# Mutating a nanobody against GroES

The target is the co-chaperonin GroES from the Terrabacteria group.

Target sequence: MIRPLEDYVVLSVKKEEKTTVSGIILATEDKDKPAMGKVISIGPKVENIKVNDEVIYQSYAGTKVKLDEVEYLLVQSKNILAIVEK

Starting nanobody, numbered sequentially along the chain: DVQLVESGGGLVQPGGSLRLSCAASGDTRRIVQRGWYRQAPGKQRELVATINRGGTADYADSVKGRFTISRDNAKNTVYLQMNSLRPEDTAVYYCNALGIGEGALYYDYWGQGTLVTVSS

Computed backbone of the complex, before any changes:
Amino acid sequence: MIRPLEDYVVLSVKKEEKTTVSGIILATEDKDKPAMGKVISIGPKVENIKVNDEVIYQSYAGTKVKLDEVEYLLVQSKNILAIVEK
Amino acid sequence: DVQLVESGGGLVQPGGSLRLSCAASGDTRRIVQRGWYRQAPGKQRELVATINRGGTADYADSVKGRFTISRDNAKNTVYLQMNSLRPEDTAVYYCNALGIGEGALYYDYWGQGTLVTVSS
């Protein structure tokens, strides 16, 4: 288990649904586009974000770390753009 | 794959206690969090408590101080000890496991649910 420091957040990534009707792909693979994830753990300086929140984050800002067959994504809280409610 | 089976639901009077159990079977190597959710009639499913691989627990405000999540790794089982039960705790309780696989993609696993009724 990874314990983030400072204002870092450990995320997991939400699989995006692609639109397959008529081959339309709505911007799910663009590295510059925001992505969605679930908060796994928060650093001690993180505010307004809780474990299990679903969030929108800057996909280019994250660093993936693999530990014991589990891949984690570390992102600073400033690169988390929004919490998805409901 | 992971399968979850809840037990321990039932009818209890206000102020009473129940302990829920959730046994996991299958390949649990990538499970990073176990938890309990509940759904009352006419309401959305809500988070009740979680426990991560490191043993850190977290609780919804509505149950903090009354409910305790715990885990027995040897039995692959998590528990929810529910004390000081209130009528508003009446719901179907679902256990959950969160796995993380390739690409950091997460997957939720759910049990079938166990009914808890708190009534006079």

Every structure here is computed, and every binding outcome is a prediction from a modeled interface, not a measurement.

## 1. G101N

The first variant mutates Gly101 in the nanobody's CDR3, which only grazes the target's Glu71. G101N is predicted to diminish binding sharply, and the model can no longer place the nanobody reliably. So faint a contact cannot explain this; the loop may need glycine's backbone freedom. The starting design remains the current lead.

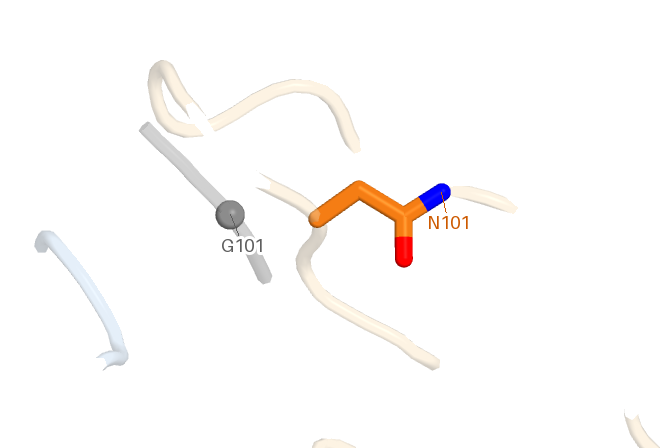
G101N, with no target residue near enough to draw; close-ups show old side chains in gray, new ones in orange and target residues in blue. In every panel, a dashed line is a polar contact in that particular model; some don't hold up in repeat predictions, and the text doesn't count them.

## 2. V32P and L105N

Val32 in CDR1 packs against the target's Val70 and Tyr72, while Leu105 in CDR3 rests on its Val13 and Lys15. Together, V32P and L105N are expected to reduce affinity greatly and are dropped. No dependable complex emerges. Proline could distort CDR1, and asparagine replaces a hydrophobic contact with a polar one, but their effects cannot be separated.

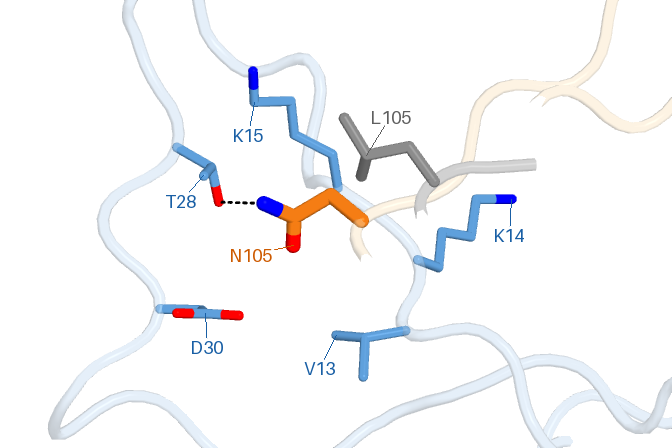
L105N near the target's Val13, Lys14 and Lys15.

## 3. N52I and G103D

The nanobody's Asn52, in CDR2, lies against the target's Met1, and Gly103 in CDR3 makes a backbone hydrogen bond to the target's Glu71. With N52I and G103D, the variant is predicted to bind more tightly and becomes the current lead.

Ile52 keeps the Met1 contact, a reasonable pairing of hydrophobic side chains. Asp103 retains the backbone bond and adds a salt bridge to the target's Lys64, which may outweigh repulsion from nearby Glu71. Neither mutation can be credited alone, and the interface also shifts elsewhere. The nanobody's Tyr37 and Thr50 gain hydrogen bonds to the target's Lys38 and Asn52, respectively. Meanwhile, its Val32 and Ile100 lose their packing against Tyr72, and its Asp108 loses a salt bridge to Lys38.

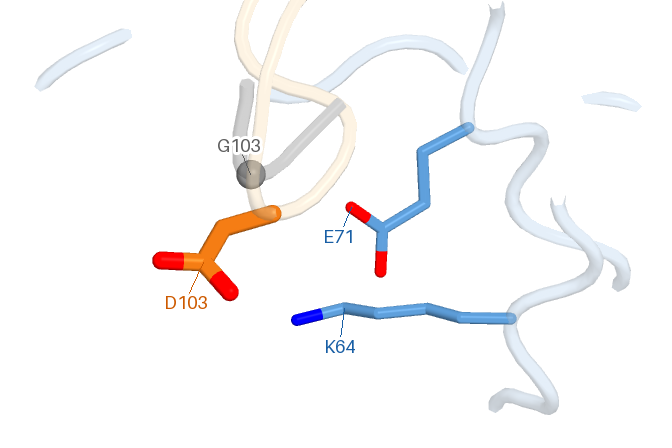
G103D with the target's Lys64 and Glu71.

## 4. G101N and Y106L

This variant pairs G101N, beside the target's Glu71, with Y106L in CDR3. Tyr106 packs against the target's Ser12, Val13, Lys14 and Lys38, and hydrogen-bonds to Val13 backbone to backbone. The pair is predicted to bind far more weakly than the current lead, with no trustworthy placement. G101N was already costly in the starting design, so this says little about leucine.

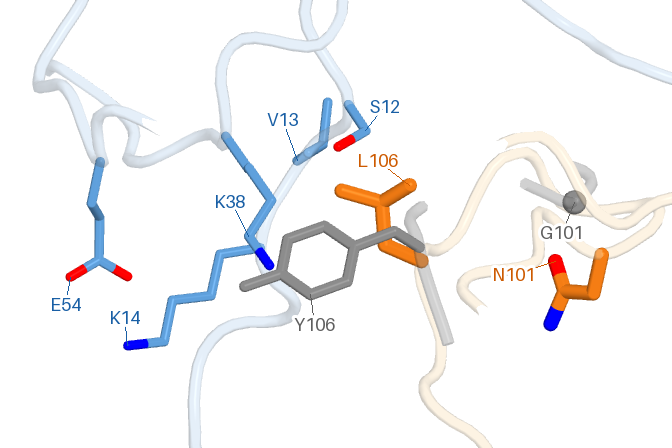
Y106L and G101N laid onto the earlier pose, with target residues including Ser12, Val13, Lys14 and Lys38.

## 5. G101F and D108Q

In the current lead, CDR3's Gly101 and Asp108 only brush the target's Glu71 and Lys38, respectively. Combining G101F with D108Q is expected to reduce affinity severely, and the binding mode becomes uncertain. A bulky ring could disrupt a turn that needs glycine, though losing the negative charge near Lys38 may also contribute.

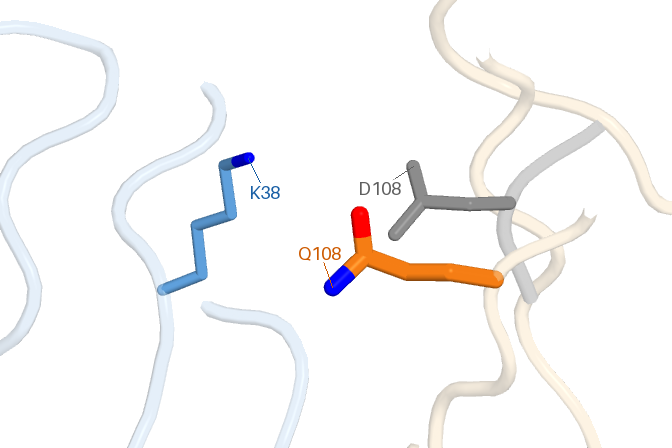
D108Q beside the target's Lys38.

## 6. R30G and I100A

Arg30 in CDR1 packs against the target's Glu69, forms a salt bridge with it and hydrogen-bonds to its backbone. Ile100 in CDR3 sits against the target's Ser12 and Val70. Trimming both, through R30G and I100A, is predicted to diminish binding drastically. The model finds no convincing arrangement, plausibly because a charged contact and hydrophobic packing are removed at once.

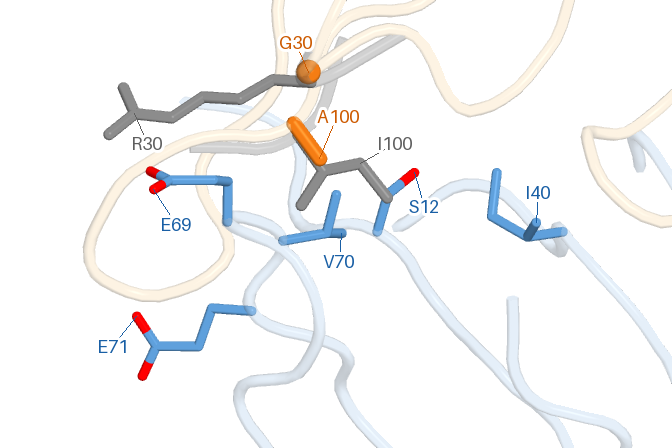
I100A and R30G laid onto the earlier pose, with the target's Ser12, Ile40, Glu69, Val70 and Glu71.

## 7. I100Y

I100Y alone puts an aromatic ring where the nanobody's isoleucine meets the target's Ser12 and Val70. The variant is predicted to bind much more weakly, and its position on GroES is unresolved. The site probably fits a compact, branched side chain better than a long, flat one.

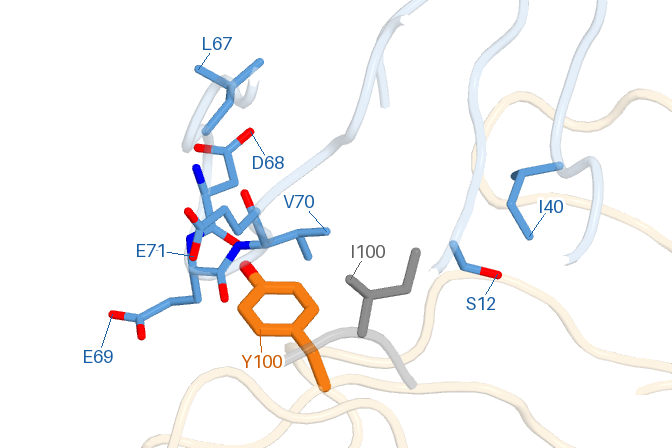
I100Y laid onto the earlier pose, with target residues including Ser12, Ile40 and Val70.

## 8. D58S and A104G

Asp58 in CDR2 lies against the target's Val51, and Ala104 in CDR3 shares a backbone hydrogen bond with the target's Val13. D58S with A104G is expected to reduce affinity substantially, leaving no reliable complex. Glycine could still make that bond, but its flexibility might loosen the backbone pairing. Shortening residue 58 could equally be responsible.

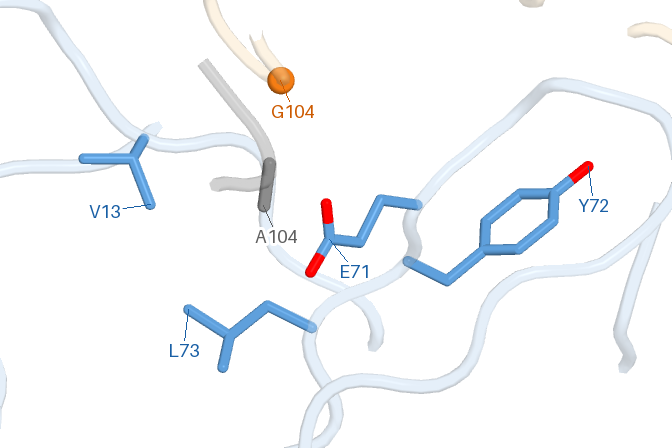
A104G laid onto the earlier pose, with the target's Val13, Glu71, Tyr72 and Leu73.

## 9. I100H and G101N

These mutations change CDR3 neighbors: Ile100, which contacts the target's Ser12 and Val70, and Gly101, at the edge of its Glu71. I100H with G101N is predicted to diminish binding steeply. The nanobody cannot be placed with any assurance, and since G101N could account for that by itself, histidine's share is unclear.

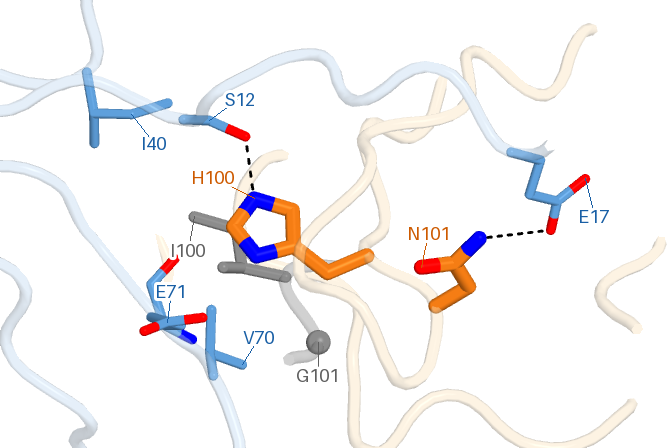
I100H and G101N, with target residues including Ser12, Ile40, Val70 and Glu71.

## 10. T50S and E102Y

Thr50 in CDR2 hydrogen-bonds to the target's Asn52, whereas Glu102 in CDR3 scarcely reaches the target's Glu71. The variant carrying T50S and E102Y is predicted to bind far more weakly and has no well-defined pose. Serine keeps a hydroxyl and Glu102 makes little contact, so the contacts offer no clear explanation.

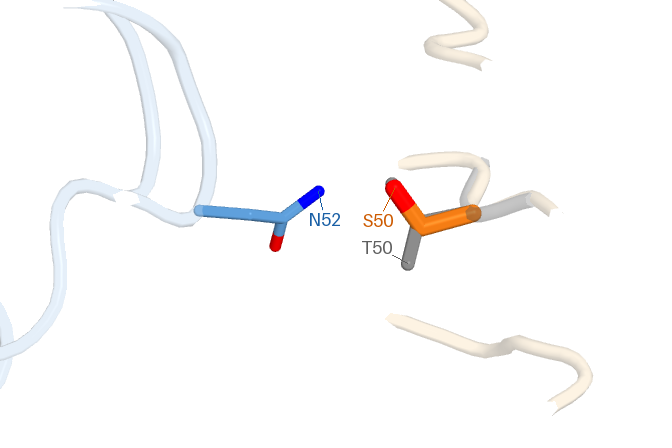
T50S laid onto the earlier pose, beside the target's Asn52.

## 11. I100H

Here I100H stands alone, replacing the CDR3 isoleucine that leans on the target's Ser12 and Val70. It is expected to reduce affinity greatly, even with Gly101 intact, and no credible pose remains. Histidine is polar and planar, likely a poor substitute for aliphatic packing against a valine.

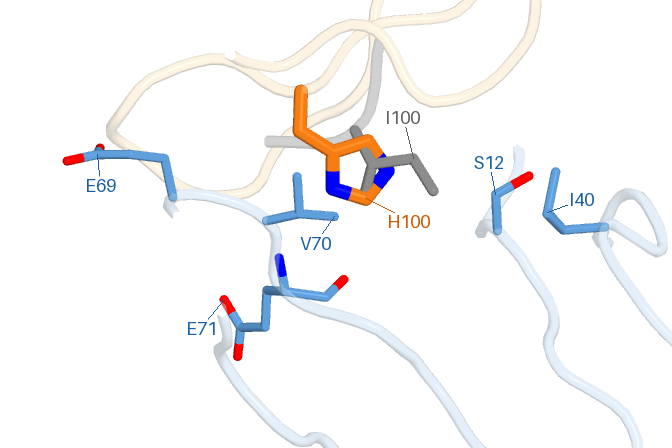
I100H laid onto the earlier pose, with target residues including Ser12, Ile40 and Val70.

## 12. R30K

R30K keeps the positive charge in CDR1, where arginine holds the target's Glu69 through packing, a salt bridge and a hydrogen bond to its backbone. Predicted binding is essentially unchanged, and the current lead is retained. Lys30 makes only glancing contact with the target's Glu69 and Val70. Arginine's detailed interactions therefore seem dispensable, although a positive charge nearby may still help.

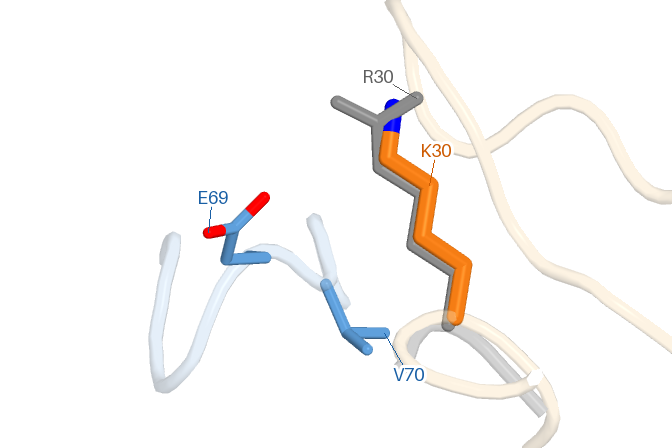
R30K with the target's Glu69 and Val70.

## 13. I100W

I100W brings the largest side chain to the CDR3 position that packs against the target's Ser12 and Val70. This is predicted to diminish binding heavily, and the model settles on no firm arrangement. With tyrosine and histidine behaving alike, shape seems to matter here: a hydrophobic ring does not stand in for isoleucine.

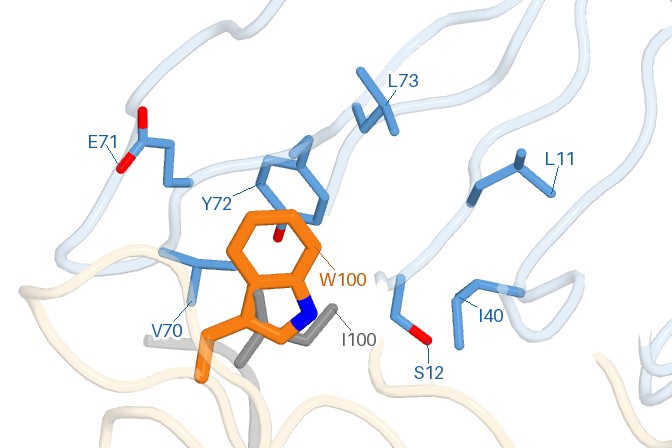
I100W laid onto the earlier pose, with target residues including Ser12, Ile40, Val70 and Tyr72.

## 14. T50Q

T50Q lengthens the CDR2 side chain that hydrogen-bonds to the target's Asn52. A large loss is predicted: the variant is expected to bind much more weakly, without a dependable pose. Glutamine can form hydrogen bonds, but its amide may overshoot a partner that threonine's short side chain reaches neatly.

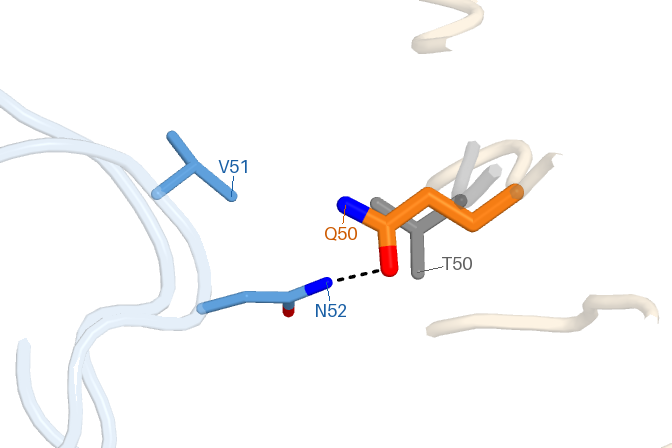
T50Q near the target's Val51 and Asn52.

## 15. Y106F

Y106F removes only the hydroxyl from the CDR3 tyrosine lying against the target's Ser12, Val13, Lys14 and Lys38. The mutation is expected to reduce affinity sharply, and the placement becomes unreliable. The modeled hydrogen bond at this position uses the backbone, so the contacts do not explain the loss. Perhaps the serine and lysines favor a neighbor with a polar tip.

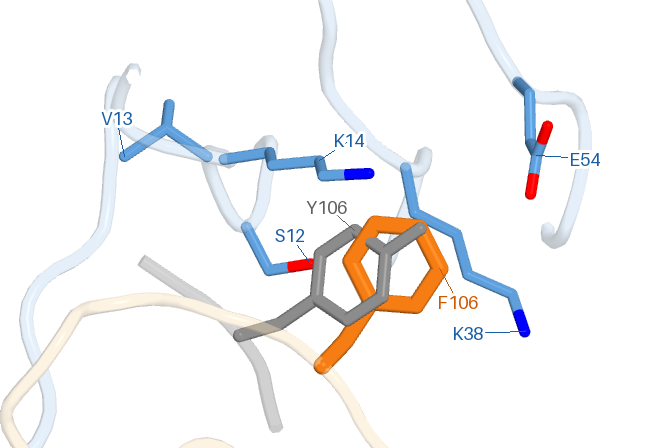
Y106F with the target's Ser12, Val13, Lys14, Lys38 and Glu54.

## 16. Y106W

Y106W enlarges the nanobody ring that covers the target's Ser12 to Lys14 and Lys38. The variant is predicted to bind far more weakly, with no convincing complex. Tryptophan does carry a polar NH, but within a bulky, rigid group that may crowd the site or upset the backbone pairing with Val13.

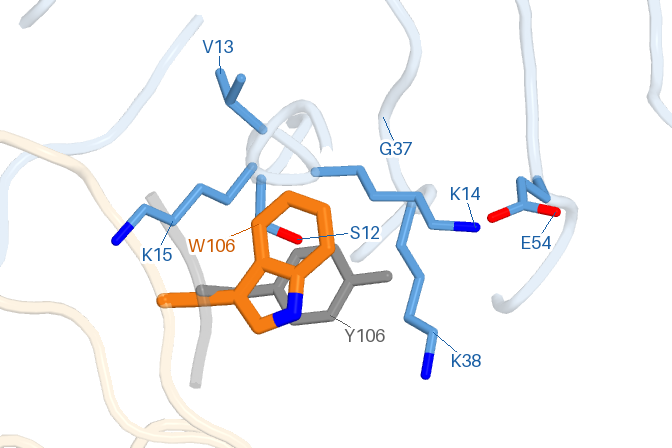
Y106W laid onto the earlier pose, with target residues including Ser12, Val13, Lys14 and Lys38.

## 17. Y106M

Y106M offers a flexible, nonpolar chain in place of the nanobody tyrosine beside the target's Ser12, Val13, Lys14 and Lys38. It is predicted to diminish binding severely, and the pose is again uncertain. Flexibility alone apparently does not satisfy this largely polar patch.

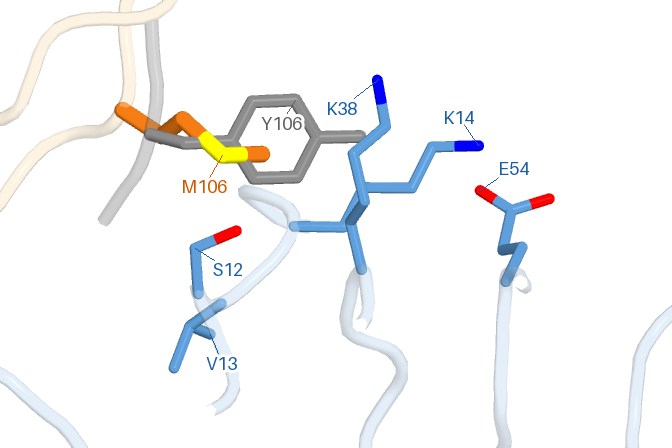
Y106M laid onto the earlier pose, with the target's Ser12, Val13, Lys14, Lys38 and Glu54.

## 18. Y106Q

Y106Q substitutes a neutral amide for the same CDR3 tyrosine, which packs against the target's Ser12, Val13, Lys14 and Lys38. This mutation is expected to enhance affinity, and the variant becomes the current lead.

Gln106 keeps the backbone bond to Val13, packs against Ser12 and now also hydrogen-bonds to that serine. Elsewhere, the nanobody's Gln33 and Asp58 gain hydrogen bonds to the target's Lys38 and Asn52, respectively. Glutamine is close to methionine in size, so their opposite outcomes suggest that a well-placed polar group matters more here than broad packing.

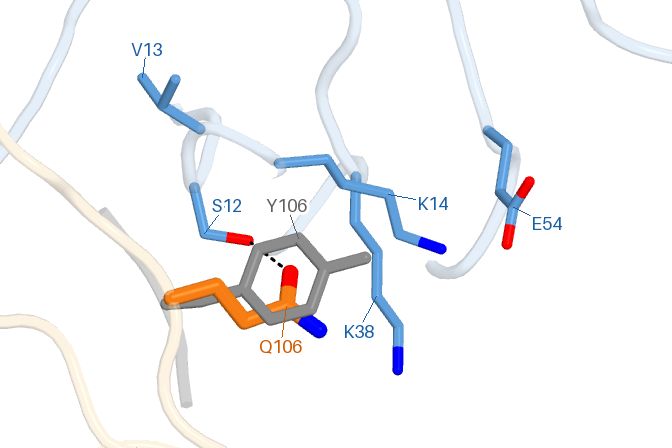
Y106Q with the target's Ser12, Val13, Lys14, Lys38 and Glu54.

## The final design and what GroES favors

The best design carries N52I, G103D and Y106Q. It has a confidently modeled interface and is predicted to bind far more tightly than the starting nanobody.

Final sequence: DVQLVESGGGLVQPGGSLRLSCAASGDTRRIVQRGWYRQAPGKQRELVATIIRGGTADYADSVKGRFTISRDNAKNTVYLQMNSLRPEDTAVYYCNALGIGEDALQYDYWGQGTLVTVSS

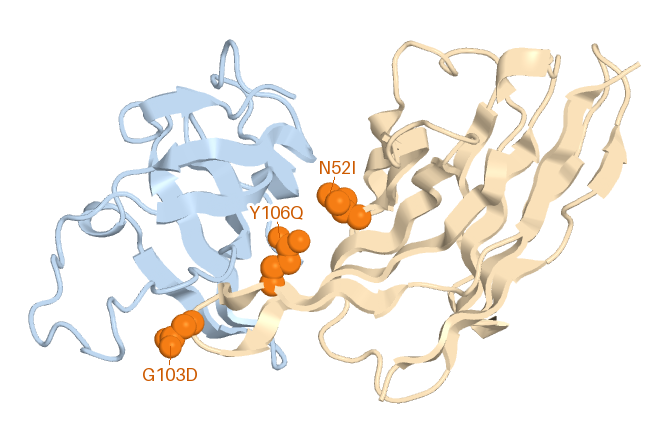
The final complex, with GroES pale blue, the nanobody pale orange and the mutated side chains as orange spheres.

The predictions favor a CDR3 that pairs its backbone with the target's Val13 through Ala104 and Gln106, with Leu105 packed alongside. Position 100 does best with a compact, branched hydrophobe against the target's Ser12 and Val70, and position 101 with glycine. Position 106 favors a polar tip, with glutamine reaching Ser12. Asp103 complements the target's Lys64, though its predicted benefit is seen only together with Ile52.

Beyond CDR3, the models favor hydrogen bonds from the nanobody's Gln33, Thr50 and Asp58 to the target's Asn52, and from Gln33 and Tyr37 to its Lys38. The nanobody's Arg29 and Arg30 meet the target's Glu69, with lysine tolerated at 30. The predictions argue against rings at nanobody position 100, replacing Gly101, lengthening Thr50 to glutamine, and nonpolar or oversized side chains at 106.